User: Which surface of the target does this minibinder cover? The target is an asparagine synthetase from Gammaproteobacteria, or possibly one domain of it.

Target sequence: MSRVHYFLIPFLIQLAACQTLGEHTRAESLENILRSYEASIRWTSGQQAYNFLPPDHKDKEYKPVSKNIRVTHYEVVQGPTMLGEDKAIQTAVIQYVLQDSQILKEIIDKQEWRYDEEGEVWHLYSPVPTFN

Starting binder: DNIIKQMIRLLKMLRRKVRSQDVSGNDKDKRRRVERSIERMIRRLESQAKSPDSNPQLPQLFQEFLQIFDENEEFVDDELYDEFEEFVEKVRT

A model of the two together, with the target as the first chain:
């Protein structure tokens, strides 16, 4: 009885240390992914944003991006906020213009991100915004 | 059309816009830092230019390329933006 407990205690301490290190790396990975996502929205009008979806969602959710759209602003107004160890939310305001009419439009993009432990990567689980 | 060569061309255009800025004081140091970051990306892309068409680093390289433009948007005039947009359209197809 007591000998089994002694072996389990070192094992549990080792697991806790791995989880703590994984959480730091996971949070750093999220920050990197969110910067890449912003650039994809800002500079490709969202075309490259579909690459952030889970692999089984990409082909089903893809929508062509119009040449008439120019994204002019991306601002995170809330978050990122971690929900446990494997989910995060944030809200961004995206401004874009219709190039043919110069009409300025704005959308609120509420984002959900989930961590894939097997792939060690964050994926977008909310829709990629469509412009117009 | 080699995607990596096109990214290098656009980065060289951006670098030219940055170099043409008339700056003084602390802005000189900022300009130098921006120039060095663009030059580092160009060198990294040049080292990859001989890679096969299925370069596994290409998606990451493209994302880093986009981030450089996002971080330096103040230097992207209409001319450079038009060239950039034409390139992104090619990558889409």
């Amino acid at each position: 009885m007591s000998r089994v407990h002694y072996f389990l205690i070192p094992f549990l301490i080792q697991l806790a240390a791995c989880q703590t290190l994984g959480e730091h790396t996971r949070a750093e990975s999220l920050e990197n992914i969110l910067r890449s996502y912003e650039a994809s929205i800002r500079w490709t009008s969202g075309q490259q944003a579909y690459n952030f979806l889970p692999p089984d969602h990409k082909d089903k959710e893809y929508k062509p991006v119009s040449k008439n759209i120019r994204v002019t602003h991306y601002e995170v107004v809330q978050g990122p906020t971690m929900l446990g160890e494997d989910k995060a939310i944030q809200t961004a305001v995206i401004q874009y213009v219709l190039q043919d009419s110069q009409i300025l439009k704005e959308i609120i993009d509420k984002q959900e991100w989930r961590y894939d432990e097997e792939g060690e990567v964050w994926h977008l689980y909310s829709p990629v915004p469509t412009f117009n | 059309d080699n995607i990596i060569k096109q990214m290098i061309r656009l980065l060289k255009m951006l670098r030219r816009k940055v170099r043409s800025q008339d700056v003084s004081g602390n802005d000189k140091d900022k300009r130098r830092r921006v120039e060095r970051s663009i030059e580092r990306m160009i060198r990294r892309l040049e080292s990859q230019a001989k890679s096969p068409d299925s370069n596994p680093q290409l998606p990451q390289l493209f994302q880093e390329f986009l981030q450089i433009f996002d971080e330096n948007e103040e230097f992207v005039d209409d001319e450079l933006y038009d060239e950039f947009e034409e390139f992104v359209e090619k990558v889409r197809t």

Reply: It covers a mostly helical patch running from the target's Ser36 to Gln48, including Trp43, and reaches the target's Lys67 in a loop and Arg70 in a strand. The binder meets it with its third and fourth helices and the loop between them. All structures and effects on binding here are computed estimates, not measurements.

User: The binder's Asp70, in helix 3, lies against the target's Ala39 and Trp43, hydrogen-bonds to that tryptophan and sits near the like-charged Glu38. Any binding benefit from Asp70Gly?

Reply: None. It's a large predicted liability, leaving no reliable bound arrangement. Glycine cannot make the side-chain hydrogen bond and probably loosens the helix too.

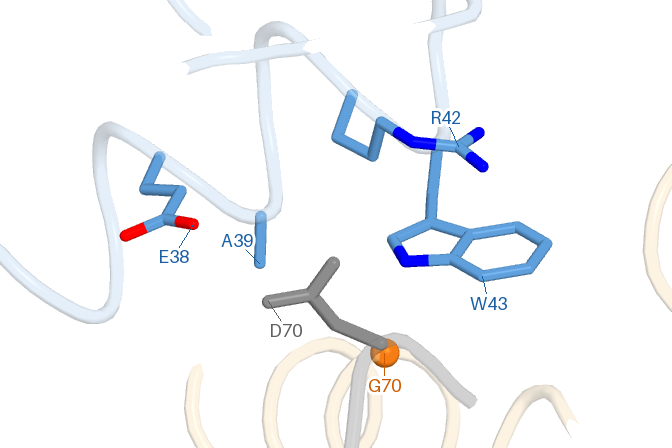
Asp70Gly beside the target's Glu38, Ala39, Arg42 and Trp43, with the old side chain gray, the new residue orange and target residues blue. Dashes in these pictures mark polar contacts in a single prediction; the discussion ignores those that don't recur across predictions.

User: Phe62 in helix 3 rests on the target's Gln48, and Glu89 in helix 4 on its Lys67. Do Phe62Ile and Glu89Arg make a weaker binder?

Reply: Yes, a weaker one is predicted. Ile62 still meets Gln48, but Arg89 finds no lasting partner, and hydrogen bonds to the target's Ser40 and Val65 disappear. Repulsion between arginine and lysine is plausible, though either mutation could be responsible.

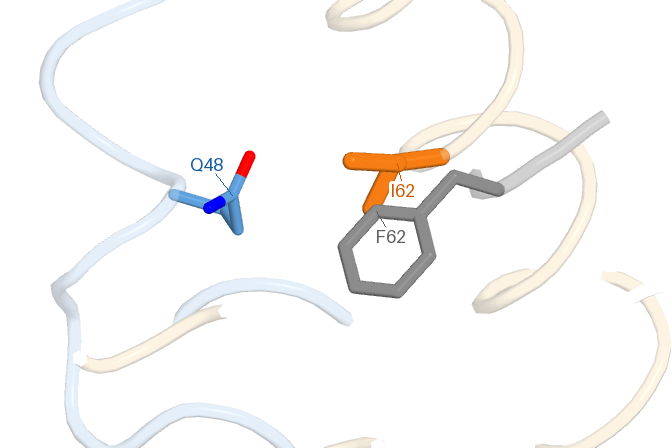
Phe62Ile beside the target's Gln48.

User: Leu66 in helix 3 sits on the target's Thr44. Arg92 in helix 4 lies along its Gln47 and hydrogen-bonds to its Val65 backbone. Could Leu66Arg with Arg92Leu give a tighter hold?

Reply: No, a far looser predicted hold, without a dependable placement. Forcing a charge into the leucine's packing site may be costly, but this variant doesn't isolate that.

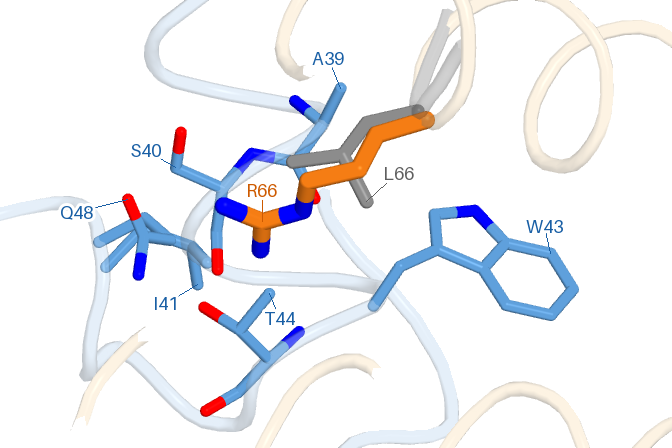
Leu66Arg, overlaid on the earlier pose, near the target's Ser40, Trp43 and Thr44.

User: Any benefit from Asp70Asn with Arg92Val, replacing the acid near the target's Glu38 and the arginine on its Gln47?

Reply: No predicted benefit, no harm, so the starting design remains the running best. Asn70 hydrogen-bonds to both Glu38 and Trp43 of the target, while Val92 touches Gln47 and Gln48 but lacks the backbone bond. A gain and a loss may cancel, or both may be small.

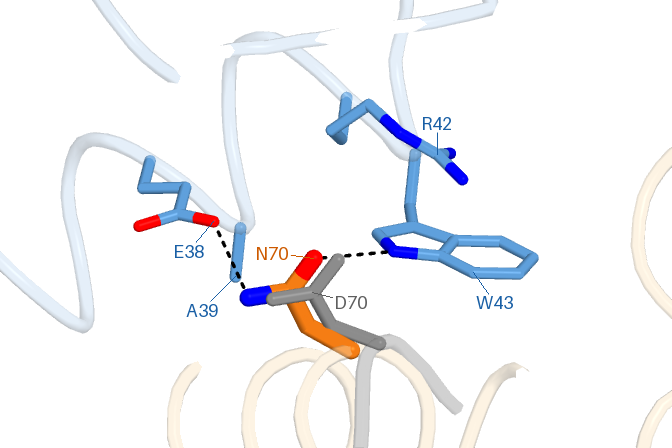
Asp70Asn beside the target's Glu38, Ala39, Arg42 and Trp43.

User: Phe84 in helix 4 presses against the target's Trp43. I wonder whether Phe84Lys weakens binding.

Reply: Yes, predicted binding is much weaker, and no convincing complex emerges. The tryptophan probably needs a nonpolar neighbor here, where a charged amine would be poorly hydrated.

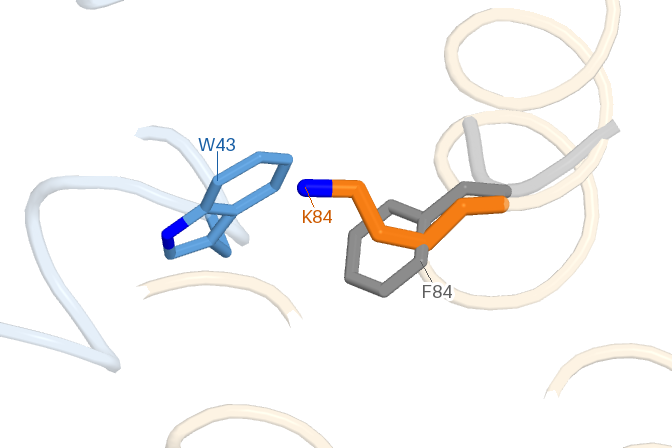
Phe84Lys, overlaid on the earlier pose, beside the target's Trp43.

User: Could Phe62Pro and Asp70Ser tighten the hold? The old residues touch the target's Gln48 and its Ala39 and Trp43, respectively.

Reply: No, the modelled hold is looser. Pro62 loses steady contact, Ser70 touches Trp43 without a hydrogen bond, and the binder's Gln63 lets go of the target's Ser40. Proline may distort helix 3, although the two effects aren't separated.

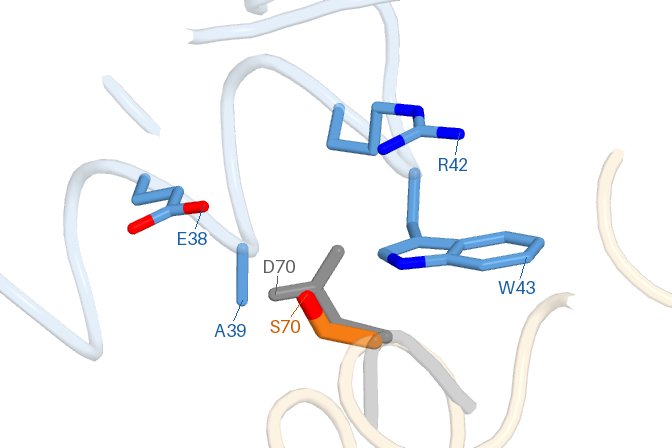
Asp70Ser beside the target's Glu38, Ala39, Arg42 and Trp43.

User: Any benefit from Phe84Leu, at the phenylalanine that meets the target's Trp43?

Reply: Yes, a predicted benefit, and this variant becomes the running best. Leu84 keeps the tryptophan contact. The binder's Asp82 and Glu85 gain salt bridges to the target's Arg70, and its Gln67 now touches the target's Arg35. A smaller nonpolar side chain may let helix 4 settle more favorably.

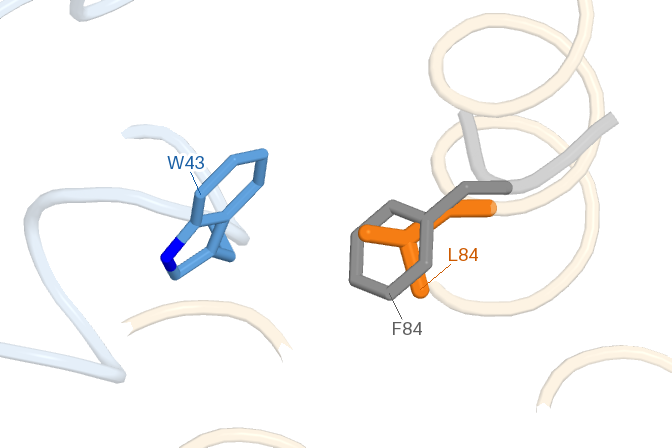
Phe84Leu beside the target's Trp43.

User: Val91 in helix 4 only grazes the target's Gln48, and the terminal Thr93 has no regular partner. Do Val91Gly and Thr93Ala weaken the running best?

Reply: Yes, predicted binding weakens. Neither new residue engages the target, and the binder's Gln67 loses the target's Arg35. The local contacts explain little; glycine might fray the helix end.

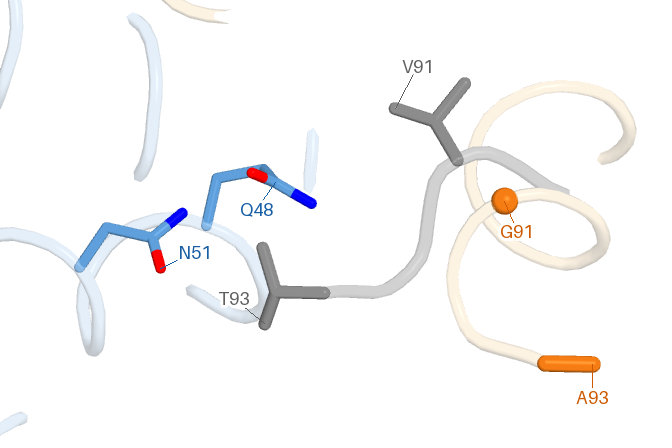
Val91Gly and Thr93Ala near the target's Gln48 and Asn51.

User: In the running best, Arg92 leans on the target's Gln47. Could Arg92Asn give a tighter hold?

Reply: No, the predicted hold stays similar, and the mutation isn't kept. Asn92 retains Gln47 and hydrogen-bonds to the target's Gln48. A bond near the helix end may be worth little more than the bonds to water it replaces.

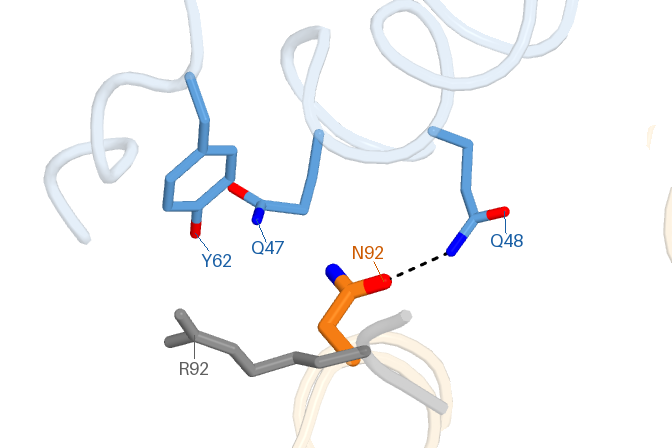
Arg92Asn near the target's Gln47, Gln48 and Tyr62.

User: The binder's Gln67, in helix 3, touches the target's Arg35 and Ser36 and hydrogen-bonds to the serine. Any benefit from Gln67Phe?

Reply: None. It's a predicted liability. Phe67 covers both residues and the target's Ala39, but the hydrogen bond goes. Despite new salt bridges elsewhere, the binder's Gln63 loses the target's Ser40, and its Asp70 slips off Glu38 and Ala39. The ring seems to displace its neighbors.

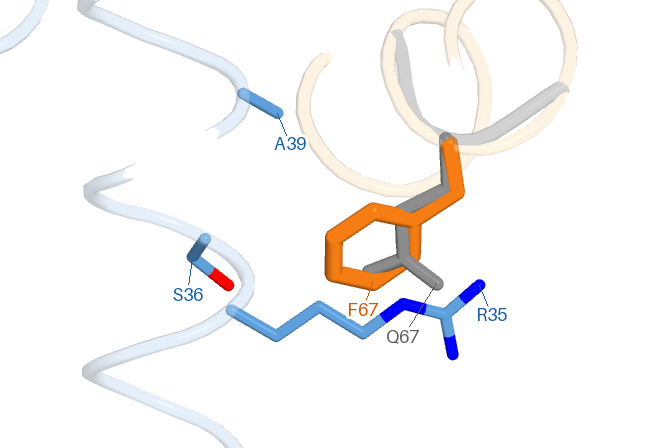
Gln67Phe near the target's Arg35, Ser36 and Ala39, with the old binder overlaid on the new pose.

User: Gln63 in helix 3 hydrogen-bonds to the target's Ser40 and touches its Phe52, while Asp70 bonds to its Trp43. Do Gln63Tyr and Asp70Lys make a weaker binder?

Reply: Yes, far weaker in the prediction, with no trustworthy docking. Lysine might complement the target's Glu38, but it cannot accept the tryptophan's hydrogen bond and would be near the target's Arg42. Tyrosine may also crowd the interface.

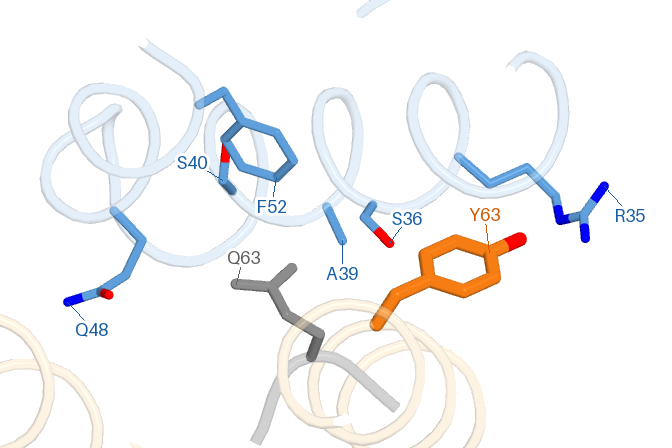
Gln63Tyr near the target's Ser36, Ser40, Gln48 and Phe52.

User: Could Gln67Tyr with Thr93Met tighten the hold? The glutamine meets the target's Arg35 and Ser36, and the threonine is unpartnered.

Reply: No, the computed hold is much looser. Tyr67 keeps only Arg35, and Met93 just brushes the target's Asn51. The target's Arg70 trades the binder's Glu85 for Asp78. As with phenylalanine, a ring appears ill-suited to position 67, though methionine may contribute.

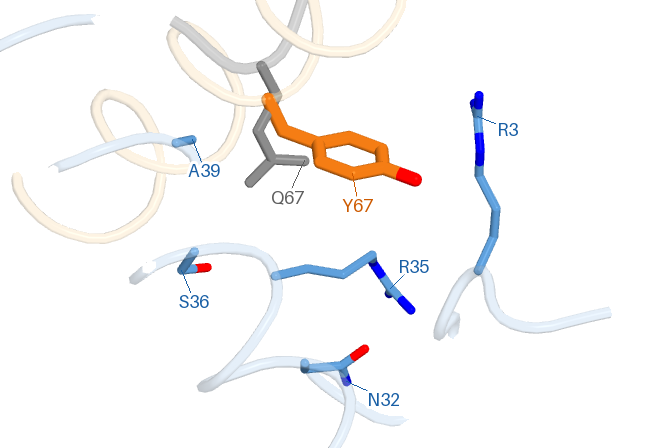
Gln67Tyr near the target's Asn32, Arg35, Ser36 and Ala39.

User: Any benefit from Gln67Glu with Asp78Glu? Gln67 bonds to the target's Ser36, while Asp78 in helix 4 makes no consistent contact.

Reply: Yes, a predicted benefit, and both join Leu84 in the running best. Glu67 preserves the glutamine's contacts, and Glu78 forms a salt bridge with the target's Arg70. Extra reach at 78 and a negative charge near the target's Arg35 could both help.

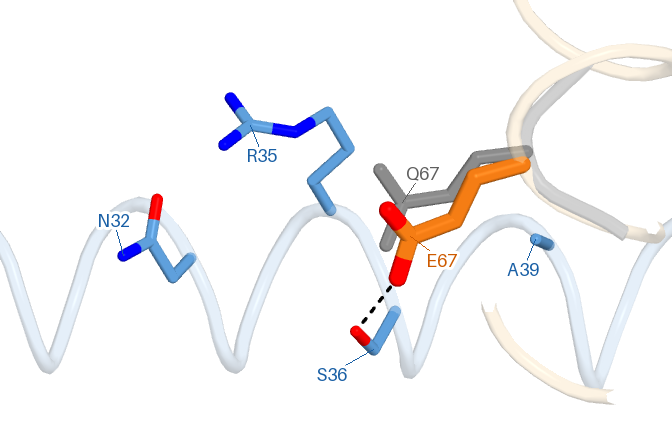
Gln67Glu near the target's Asn32, Arg35, Ser36 and Ala39.

User: Asp70 touches the target's Glu38, Ala39 and Trp43 and bonds to the tryptophan. Does Asp70Ser alone weaken binding?

Reply: Not weaker, just equivalent in the prediction, so Asp70 stays. Ser70 gives up the packing but keeps the hydrogen bond, and shedding the charge near Glu38 may compensate. This hints that proline was the greater burden in the earlier pair.

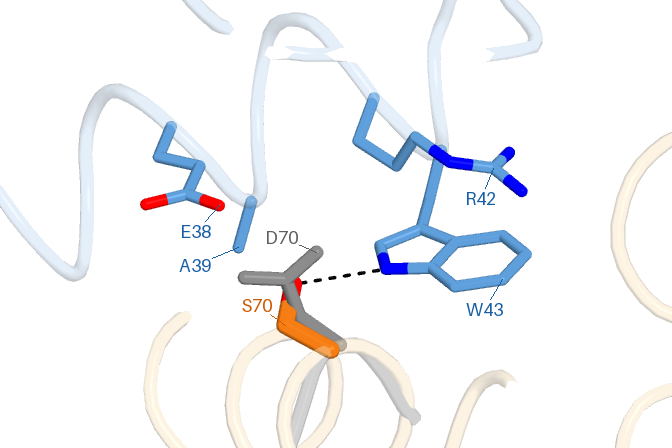
Asp70Ser near the target's Glu38, Ala39, Arg42 and Trp43.

User: Leu84 rests on the target's Trp43, and Glu89 forms a salt bridge with its Lys67. Could Leu84Tyr and Glu89Gln give a tighter hold?

Reply: No, a far looser one is expected, and the binder's position becomes uncertain. Tyrosine brings bulk and a hydroxyl to a nonpolar contact, while glutamine removes the charge pairing. Either could matter.

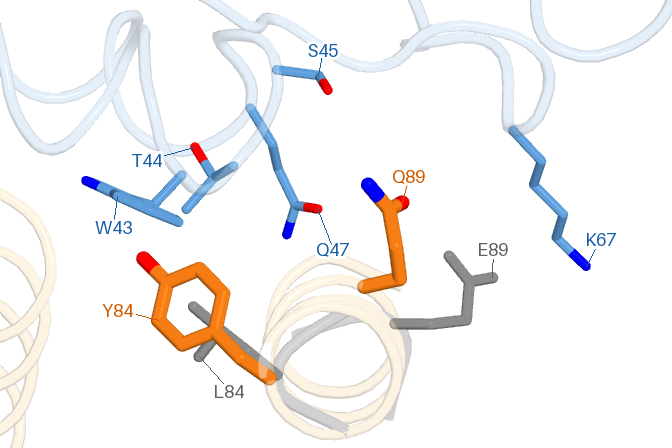
Leu84Tyr and Glu89Gln, overlaid on the earlier pose, near the target's Trp43, Thr44, Gln47 and Lys67.

User: Any benefit from Arg92Asp, reversing the charge that lies against the target's Gln47?

Reply: No predicted benefit, no harm, and Arg92 stays. Asp92 still touches Gln47, which suggests charge matters little at this position.

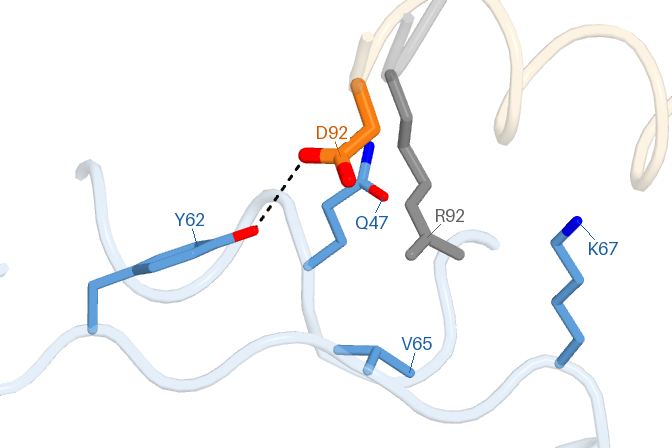
Arg92Asp near the target's Gln47, Tyr62, Val65 and Lys67.

User: Glu67 touches the target's Arg35 and bonds to its Ser36, while Asp70 bonds to its Trp43 beside Glu38. Do Glu67Val and Asp70Asn make a weaker binder?

Reply: Not weaker; predicted to be stronger, in fact, and both enter the running best. Val67 sits on Arg35 and Ser36 without a hydrogen bond, and Asn70 bonds to both Glu38 and Trp43. The binder's Glu71 gains a salt bridge to Arg35, while its Gln63 loses the target's Ser40. The amide plausibly turns repulsion into attraction, but it brought no net gain alongside Arg92Val, so it can't take sole credit.

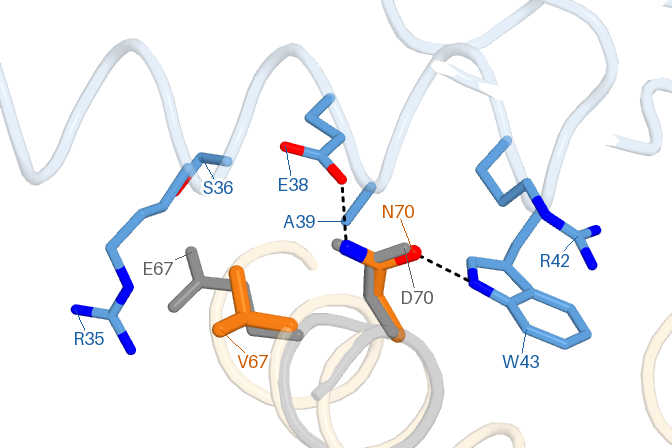
Glu67Val and Asp70Asn near the target's Arg35, Ser36, Glu38 and Trp43.

User: Glu73 in helix 3 forms a salt bridge with the target's Arg42 and touches its Trp43. Could Glu73Thr tighten the hold?

Reply: No, the predicted hold loosens, so Glu73 stays. Thr73 still touches the tryptophan but is short and uncharged, making the lost salt bridge the likely cause.

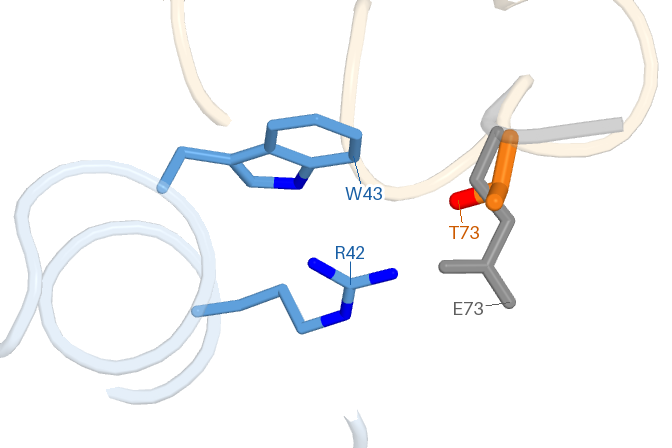
Glu73Thr beside the target's Arg42 and Trp43.

User: Which design comes out best overall, and what does this target want?

Reply: The best carries Gln67Val, Asp70Asn, Asp78Glu and Phe84Leu, and is predicted to bind far better than the starting design, with a confidently modelled interface.

Final binder: DNIIKQMIRLLKMLRRKVRSQDVSGNDKDKRRRVERSIERMIRRLESQAKSPDSNPQLPQLFQEFLVIFNENEEFVDEELYDELEEFVEKVRT

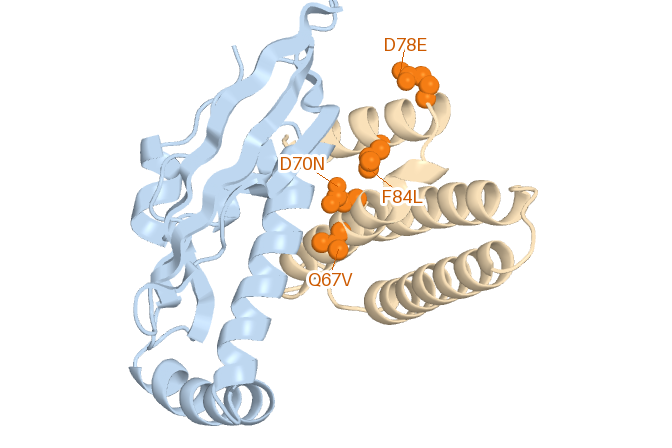
The final complex, with the target pale blue, the binder pale orange and side chains that differ from the start as orange spheres.

The predictions favor surrounding the target's Trp43 with the binder's Asn70, Glu73, Val76, Tyr81 and Leu84. At 84, nonpolar leucine does better than phenylalanine. Position 70 suits a small hydrogen-bond acceptor, and asparagine can also donate a bond to the target's Glu38. The binder's Leu66 and Val88 cover the target's Thr44, and Phe62 covers its Gln48, though none is tested alone.

Around this center, the predictions favor acids facing the target's arginines: Glu73 for Arg42, Glu71 for Arg35, and Glu78, Asp82 and Glu85 for Arg70. Of these, only Glu73 is isolated by a variant. Binder position 67 accommodates valine or glutamate, and 92 tolerates varied side chains.

The predictions argue against lysine at 84, glycine at 70, aromatic rings at 67 and losing the acid at 73. On the less certain evidence of paired mutations, they also discourage proline at 62, glycine at 91, tyrosine at 63 or 84, and positive charges at 66, 70 or 89.